Q: What chemical problem does this site on the LpdD-like chaperone-like domain-containing protein pose for a binder?

Target: MIVVEEGRYGVFLKHIKVGDDLVVIIGGGEKEHIGSVSLMDGKLKTINRDNHKDYVISEYAAKLIYEKIKKPVLVICGIHIDNAKKEEIDILVNNAKKCIELFLMKGGEL

Starting minibinder: MKKELLPKVIIEEDGQIVRINGYKIGDKITWRVLYEAKDPKEKITPKIVDKLKKMAKFLKGDGFKPPTKKFSKDKNGNPVLEITYKQIN

Predicted complex (target, then binder):
């Protein structure tokens, strides 16, 4: 598990192997949830909940991780702060990208 | 000079924990990388040193000079690497 920051701006990344495939969970903010799900197996497919921008992160992560490991990856993203301001969203997105970068530096290792 | 704290990073895998804390004073950034091994008898080896350097490299900005490195242990004997860079921008 990778964690960047603490409290309301904290973001975590967990991963689970499914055979040779990968599930990645990115969550944080005040209370994590499921906001978007992106599957990349050579073609990107996303299911996004209404009023959530988690697909920006889940699609980004799914593409980058797939390019590294060349195996199917499912990314679940759920970062939430009630009535988040743009500045708060930017902090959370940046912290989520940091989690993904740290994960990729480990070689996408499982 | 004012000490500016950077975002904390925790990496946990296979019962091993890497804690990364950073701070900035003036144009210098210091990363403190703590390695908490599952086995307390684990010694500082080239493999652990290389792992710490890779984590610190990822968290640094580019600089003009090689970083200053300081190895130590915390009060529990866990390996600590402090790496200081002079920030160029």
């Amino acid at each position: 598990m990778i964690v960047v920051e603490e409290g309301r701006y904290g973001v975590f990344l967990k991963h689970i192997k499914v055979g040779d495939d990968l599930v990645v969970i990115i969550g944080g903010g005040e209370k994590e949830h499921i906001g978007s799900v992106s599957l990349m197996d050579g073609k990107l497919k996303t299911i996004n909940r209404d009023n959530h921008k988690d697909y920006v992160i889940s699609e980004y992560a799914a593409k980058l991780i797939y390019e590294k490991i060349k195996k199917p990856v499912l990314v679940i993203c759920g970062i939430h702060i009630d009535n988040a301001k743009k500045e708060e969203i930017d902090i959370l997105v940046n912290n989520a990208k940091k989690c993904i970068e740290l994960f990729l530096m480990k070689g996408g290792e499982l | 000079m004012k000490k500016e704290l950077l975002p904390k990073v925790i990496i946990e895998e296979d019962g091993q924990i890497v804690r990364i804390n950073g701070y900035k004073i003036g144009d210098k950034i210091t990363w403190r990388v703590l390695y908490e091994a599952k086995d307390p008898k684990e010694k500082i080896t080239p493999k652990i040193v290389d792992k710490l350097k890779k984590m610190a490299k990822f968290l640094k900005g580019d600089g003009f000079k090689p970083p200053t490195k300081k190895f130590s242990k915390d009060k529990n004997g866990n390996p600590v690497l402090e790496i200081t860079y002079k920030q160029i921008n």

A: A strand edge needs backbone hydrogen bonds, while the helix beside it presents hydrophobic side chains among charged ones. All structures and binding effects described here are computed, not measured.

At the start, binder K8, I10 and E12 pair backbones with target E5, V3 and M1. Binder V9, I11, M55 and F58 supply packing, and binder K8 and E13 form salt bridges to target E6 and K106.

Q: What happens with I to R at position 11 and L to Y at position 59 of the binder?

A: The pair is predicted to be damaging. Binder I11 originally rests against target I2 and K106, and L59 grazes target L102. The variant cannot be placed reliably, so its contacts are unknown. Charge or bulk in a hydrophobic region might be responsible.

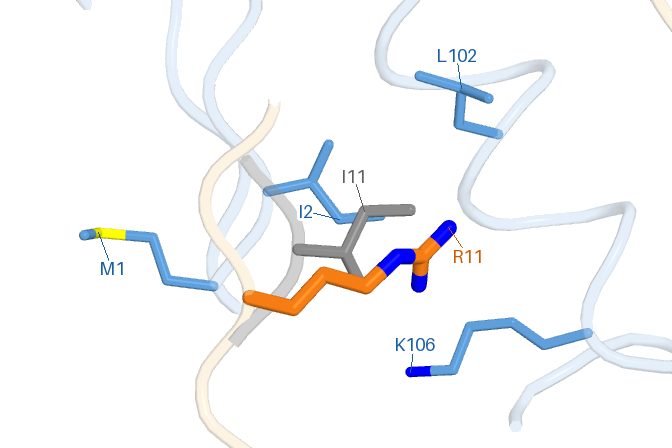
I to R at position 11, with the old side chain gray, the new one orange, and target M1, I2, L102 and K106 blue. Throughout, dashed lines are the polar contacts of just the one model drawn; only those that persist from model to model count as bonds in the text.

Q: And K to R at position 54?

A: It is predicted to be tolerated, with no gain. The lysine only brushes target M105, whereas arginine forms a salt bridge with target E109. That pairing may barely repay the cost of shedding water. The starting design remains the baseline, which changes only when a variant beats it.

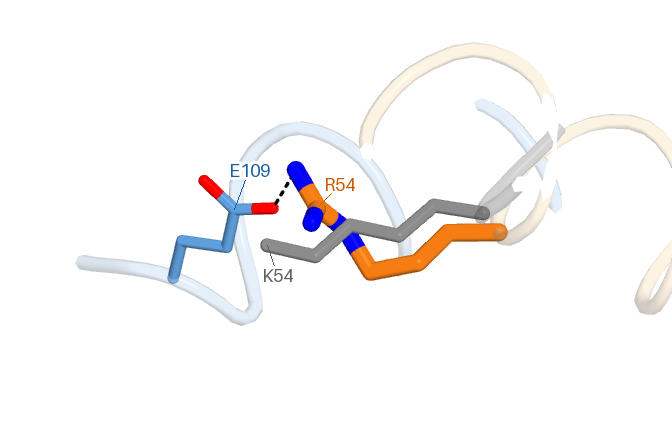
K to R at position 54, with target E109.

Q: What about I to L at position 11?

A: Predicted binding is about the same. Leucine keeps the contact with target I2 but loses the one with K106, suggesting that a similar hydrophobic side chain can serve here.

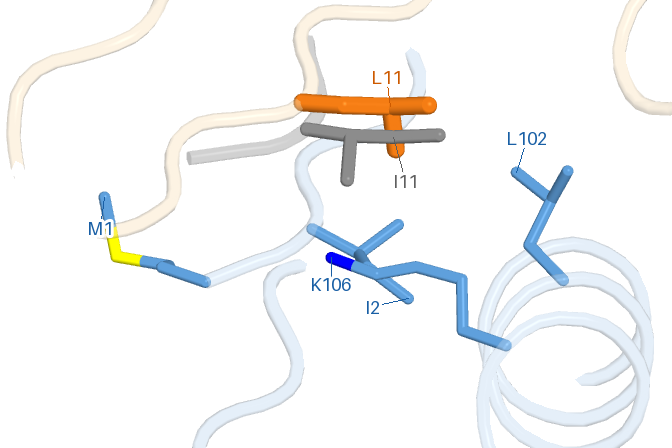
I to L at position 11, with target M1, I2, L102 and K106.

Q: How does K to L at position 54 fare?

A: This replacement is predicted to be harmless. The faint touch on target M105 disappears and leucine finds no lasting partner, so the lysine probably contributes little in this baseline.

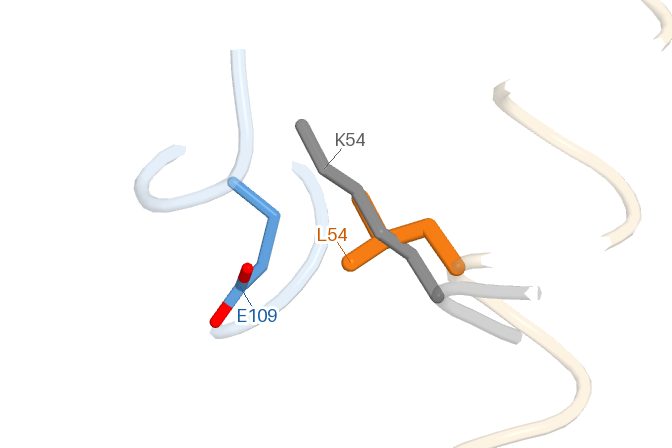
K to L at position 54, with target E109.

Q: What does T to V at position 84 do?

A: The modelled interface improves greatly, and this becomes the baseline. Neither residue, on the binder's fifth strand, keeps contact with the target. Elsewhere, binder E13 gains a hydrogen bond to target H15, binder K51 gains one to the backbone of target K106, and binder Q16 meets target L110. Valine trades a hydroxyl for a methyl and suits strands, so it may steady the fold, but that is an inference.

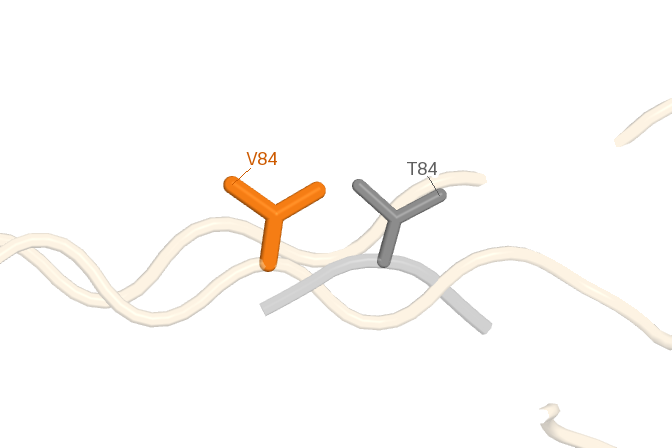
T to V at position 84, with the old binder laid onto the new pose and no target residue close enough to draw.

Q: Suppose P to S at position 7 comes with K to E at position 51?

A: Together they are predicted to be neutral. Serine hydrogen-bonds to target E5, which proline lies against. Binder K51 bonds to the backbone of target K106 and E109 and touches L110; glutamate gives that up and sits near the like charge of E109. Other contacts shift too, so gains and losses may cancel.

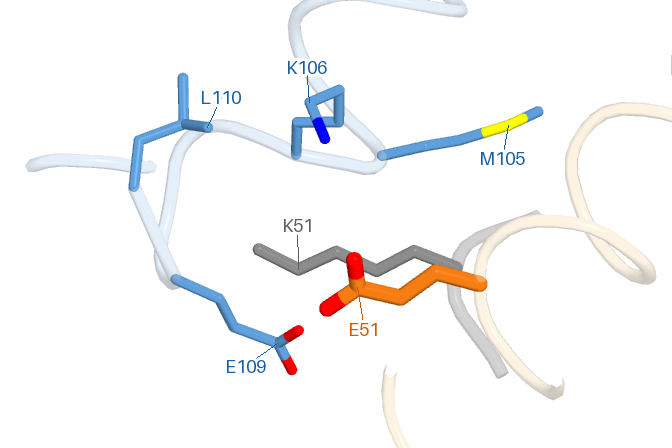
K to E at position 51, with target M105, K106, E109 and L110.

Q: What of K to G at position 51 with F to Y at position 58?

A: This variant is predicted to bind more weakly. Glycine loses the lysine's hold on the target's tail and may loosen the binder's first helix. Tyrosine covers target K98, E101, L102 and M105 just as phenylalanine does. Suspicion falls on glycine, though neither replacement is isolated.

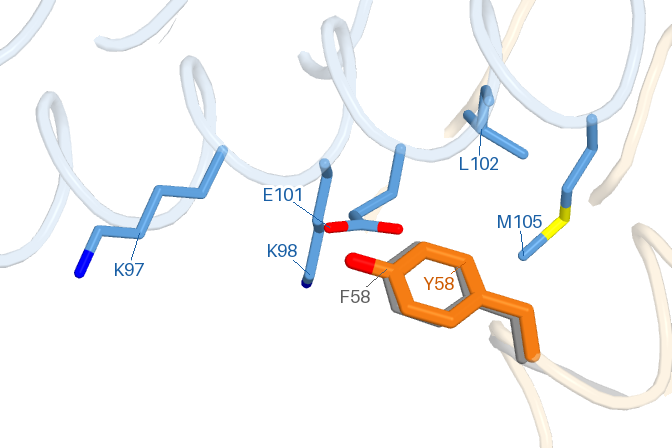
F to Y at position 58, with target K97, K98, E101, L102 and M105.

Q: And P to M at position 7 with F to Y at position 58?

A: The combination is predicted to boost binding, and both replacements enter the baseline. Position 7 trades proline's contact with target E5 for methionine's with target K98, whose long stem offers a hydrophobic surface. Tyrosine keeps the ring's partners, and binder V9 shifts from target L102 to V4. Neither replacement can take sole credit.

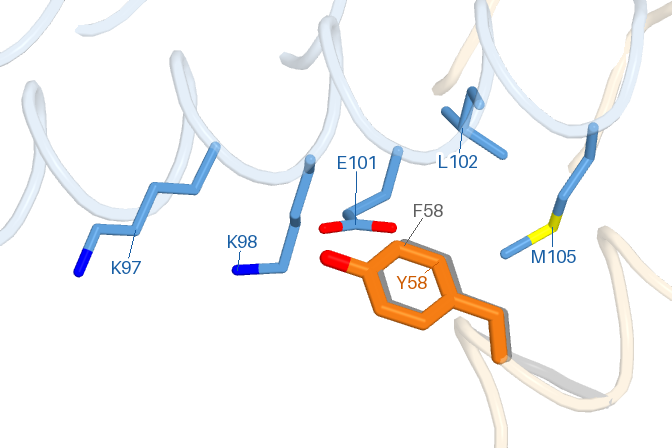
F to Y at position 58, beside target K97, K98, E101, L102 and M105.

Q: Does I to T at position 10 matter?

A: The modelled interface holds steady. Both residues pair with target V3 through the backbone, which probably explains why the side chain can change.

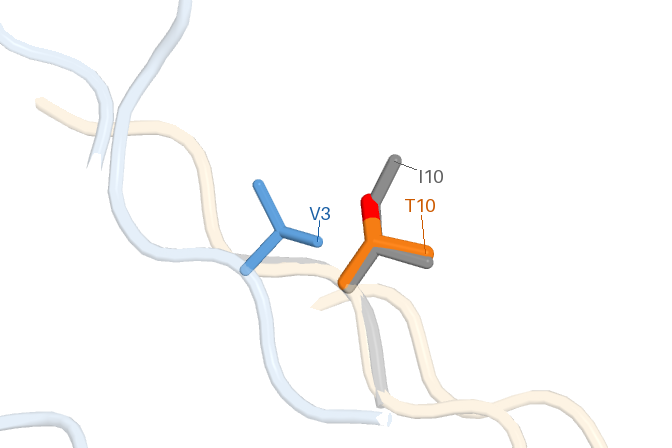
I to T at position 10, with target V3.

Q: What if M to K at position 7 accompanies I to T at position 10?

A: The two are predicted to be tolerated, without benefit. Lysine exchanges packing against target K98 for a salt bridge with target E5, but repulsion from K98 may offset the attraction. Threonine preserves the backbone pairing with target V3.

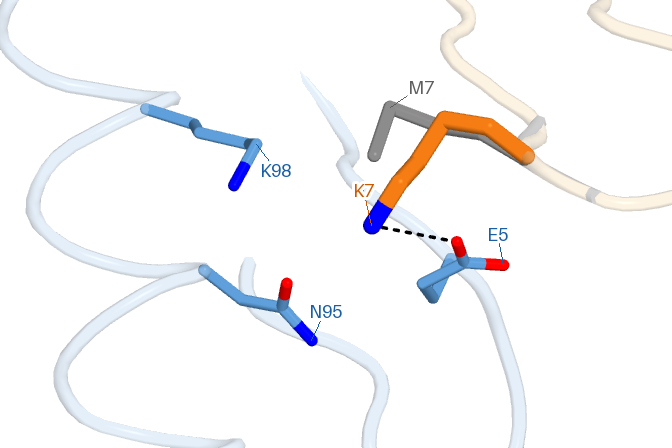
M to K at position 7, with target E5, N95 and K98.

Q: How about E to D at position 13 and D to P at position 14?

A: Expected binding hardly moves. The shorter aspartate retains the salt bridge to target K106 but loses target H15 and G108. Both it and the proline, at a previously unengaged loop position, now lie against target E109, perhaps compensating.

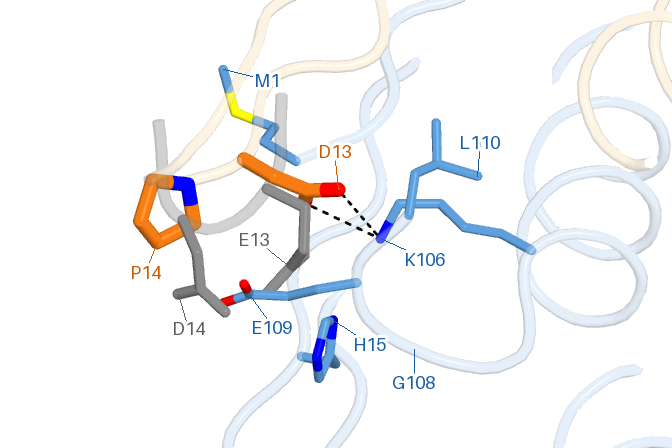
E to D at position 13 and D to P at position 14, with target H15, K106, G108 and E109.

Q: What follows from K to W at position 54 and M to Y at position 55?

A: The modelled interface deteriorates sharply. Both positions still touch target M105, and position 55 keeps target L102 while adding K106. However, binder E13 loses its bonds to target H15 and K106, and binder I11 also parts from K106. The two large rings may crowd their neighbours out of place.

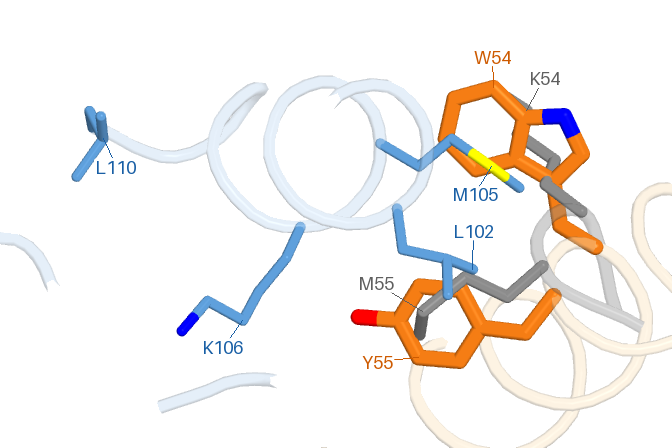
M to Y at position 55 and K to W at position 54, with target L102, M105, K106 and L110.

Q: And Y to D at position 58?

A: Aspartate is predicted to be harmful. The ring spans target K98, E101, L102 and M105, while aspartate packs only against M105 and brings a negative charge near E101. Lost coverage and repulsion are both plausible causes.

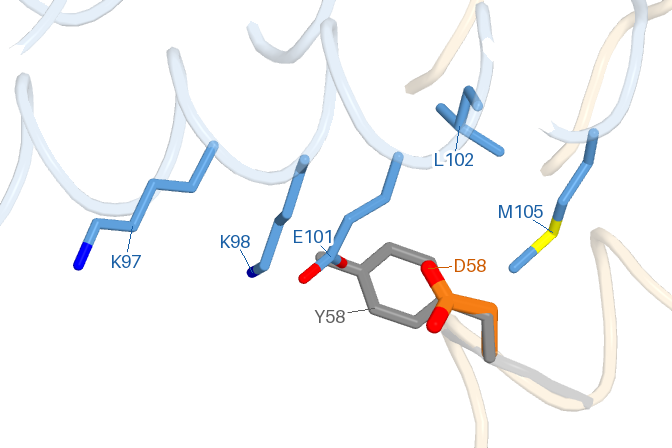
Y to D at position 58, with target K97, K98, E101, L102 and M105.

Q: What about I to M at position 11 with K to I at position 51?

A: These are predicted to diminish binding severely. In the baseline, binder I11 sits against target I2 and K106, and binder K51 donates hydrogen bonds that an isoleucine side chain cannot. No trustworthy arrangement emerges for the variant, so contacts cannot apportion the loss.

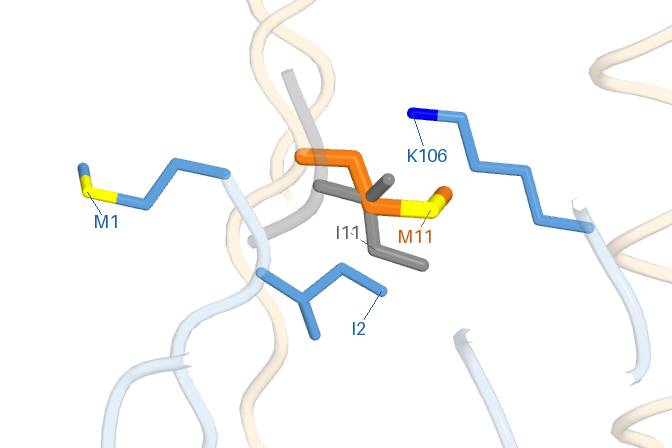
I to M at position 11, with target M1, I2 and K106.

Q: How do M to K at position 7 and Y to L at position 58 fare?

A: Weaker binding is predicted. Lysine leaves target K98 to bond with target E5 and N95. Leucine retains target E101, L102 and M105 but also misses K98, and binder L59 loses target L102. Since the same lysine is tolerated in an earlier variant, the missing ring is the likelier cause.

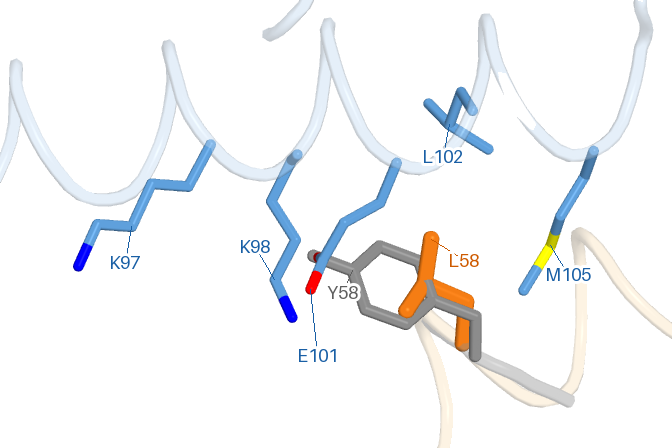
Y to L at position 58, with target K97, K98, E101, L102 and M105.

Q: What happens with M to Q at position 7 and Q to A at position 16?

A: They are predicted to be harmless, though no better. Glutamine maintains methionine's packing against target K98 and adds hydrogen bonds to it and to target E5. Alanine scarcely reaches target L110, which binder Q16 covers, so the effects may balance.

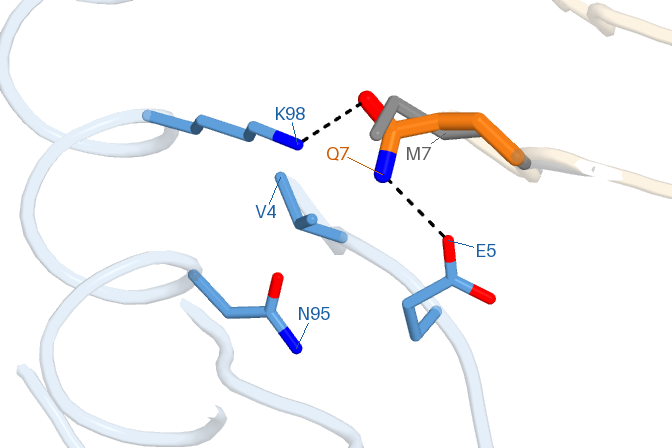
M to Q at position 7, with target V4, E5, N95 and K98.

Q: And I to V at position 48 with M to K at position 55?

A: This pair is predicted to be very damaging. Position 48 loses only a glancing touch on target L110. Lysine still lies against target L102 and M105, but puts a charge where methionine is nonpolar. Binder I11 loses target K106, and binder K51 loses its bonds to the target backbone. Burying that charge is a plausible, unisolated cause.

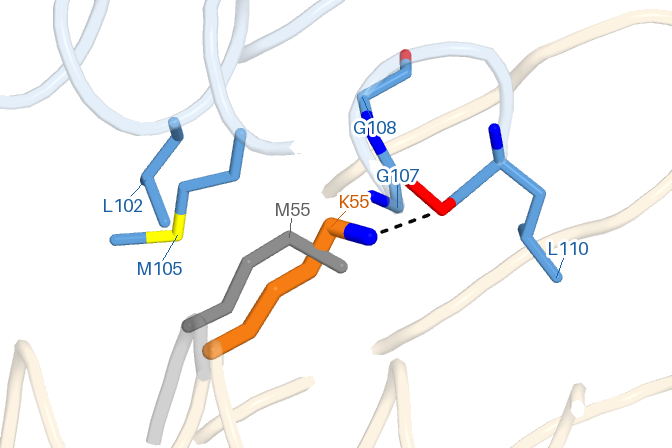
M to K at position 55, with target L102, M105, G107, G108 and L110.

Q: What does M to K at position 7 do alone?

A: Predicted binding is essentially unchanged. Packing against target K98 again gives way to a salt bridge with target E5, with K98's like charge nearby. Methionine therefore seems dispensable here.

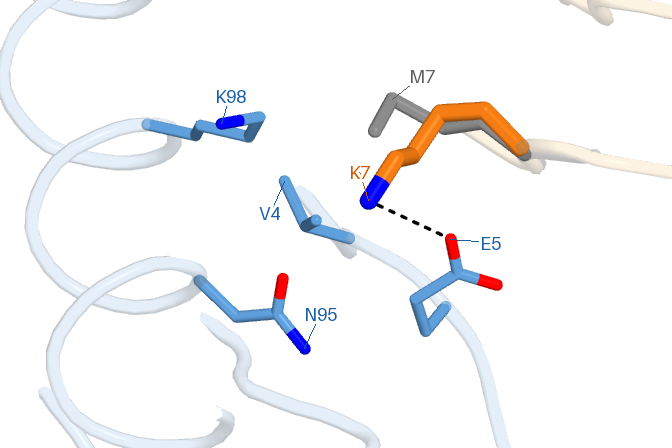
M to K at position 7, with target V4, E5, N95 and K98.

Q: What about K to Q at position 28?

A: The variant is predicted to bind far more weakly. Neither residue, on the binder's third strand, has a lasting target contact, although binder E13 loses its hydrogen bond to target H15. The contacts do not explain so large a drop.

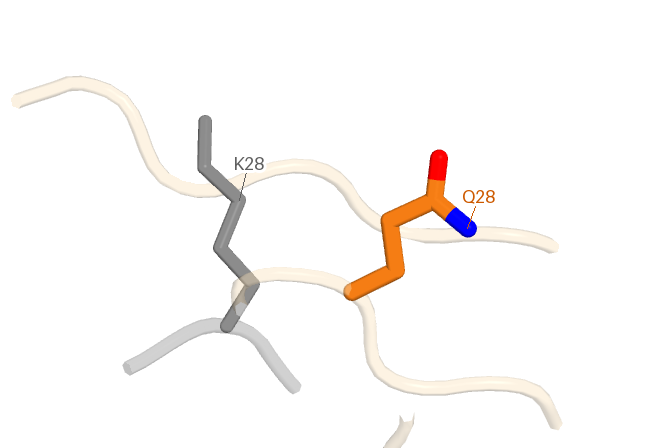
K to Q at position 28, with the old binder laid onto the new pose and no target residue close enough to draw.

Q: Which design comes out best overall?

A: It carries T to V at position 84, P to M at position 7 and F to Y at position 58. Its interface is modelled with confidence, and it is predicted to bind far more tightly than the start.

Final design: MKKELLMKVIIEEDGQIVRINGYKIGDKITWRVLYEAKDPKEKITPKIVDKLKKMAKYLKGDGFKPPTKKFSKDKNGNPVLEIVYKQIN

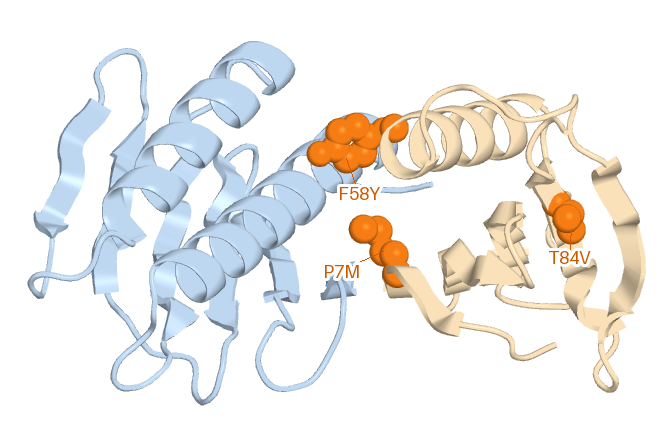
The whole final complex, with the target pale blue, the binder pale orange and side chains that differ from the start as orange spheres.

Q: So what does this target want from a binder?

A: The predictions favor a strand that pairs with the target's edge through binder positions 8, 10 and 12, with isoleucine or leucine at 11 against target I2 and an acid at 13 facing target K106. On the binder's helix, they favor an aromatic ring at 58 across target K98, E101, L102 and M105, and methionine at 55 against L102 and M105. Lysine at 51 holds the target's tail, although glutamate is tolerated in one pairing. Binder position 7 accepts varied side chains, and added salt bridges from 7 or 54 bring no predicted gain.

They disfavor aspartate at 58 and, on the evidence of paired replacements only, leucine at 58, bulk or charge at 55, arginine or methionine at 11, and glycine or isoleucine at 51. Away from the interface, they strongly favor valine over threonine at 84 and lysine over glutamine at 28.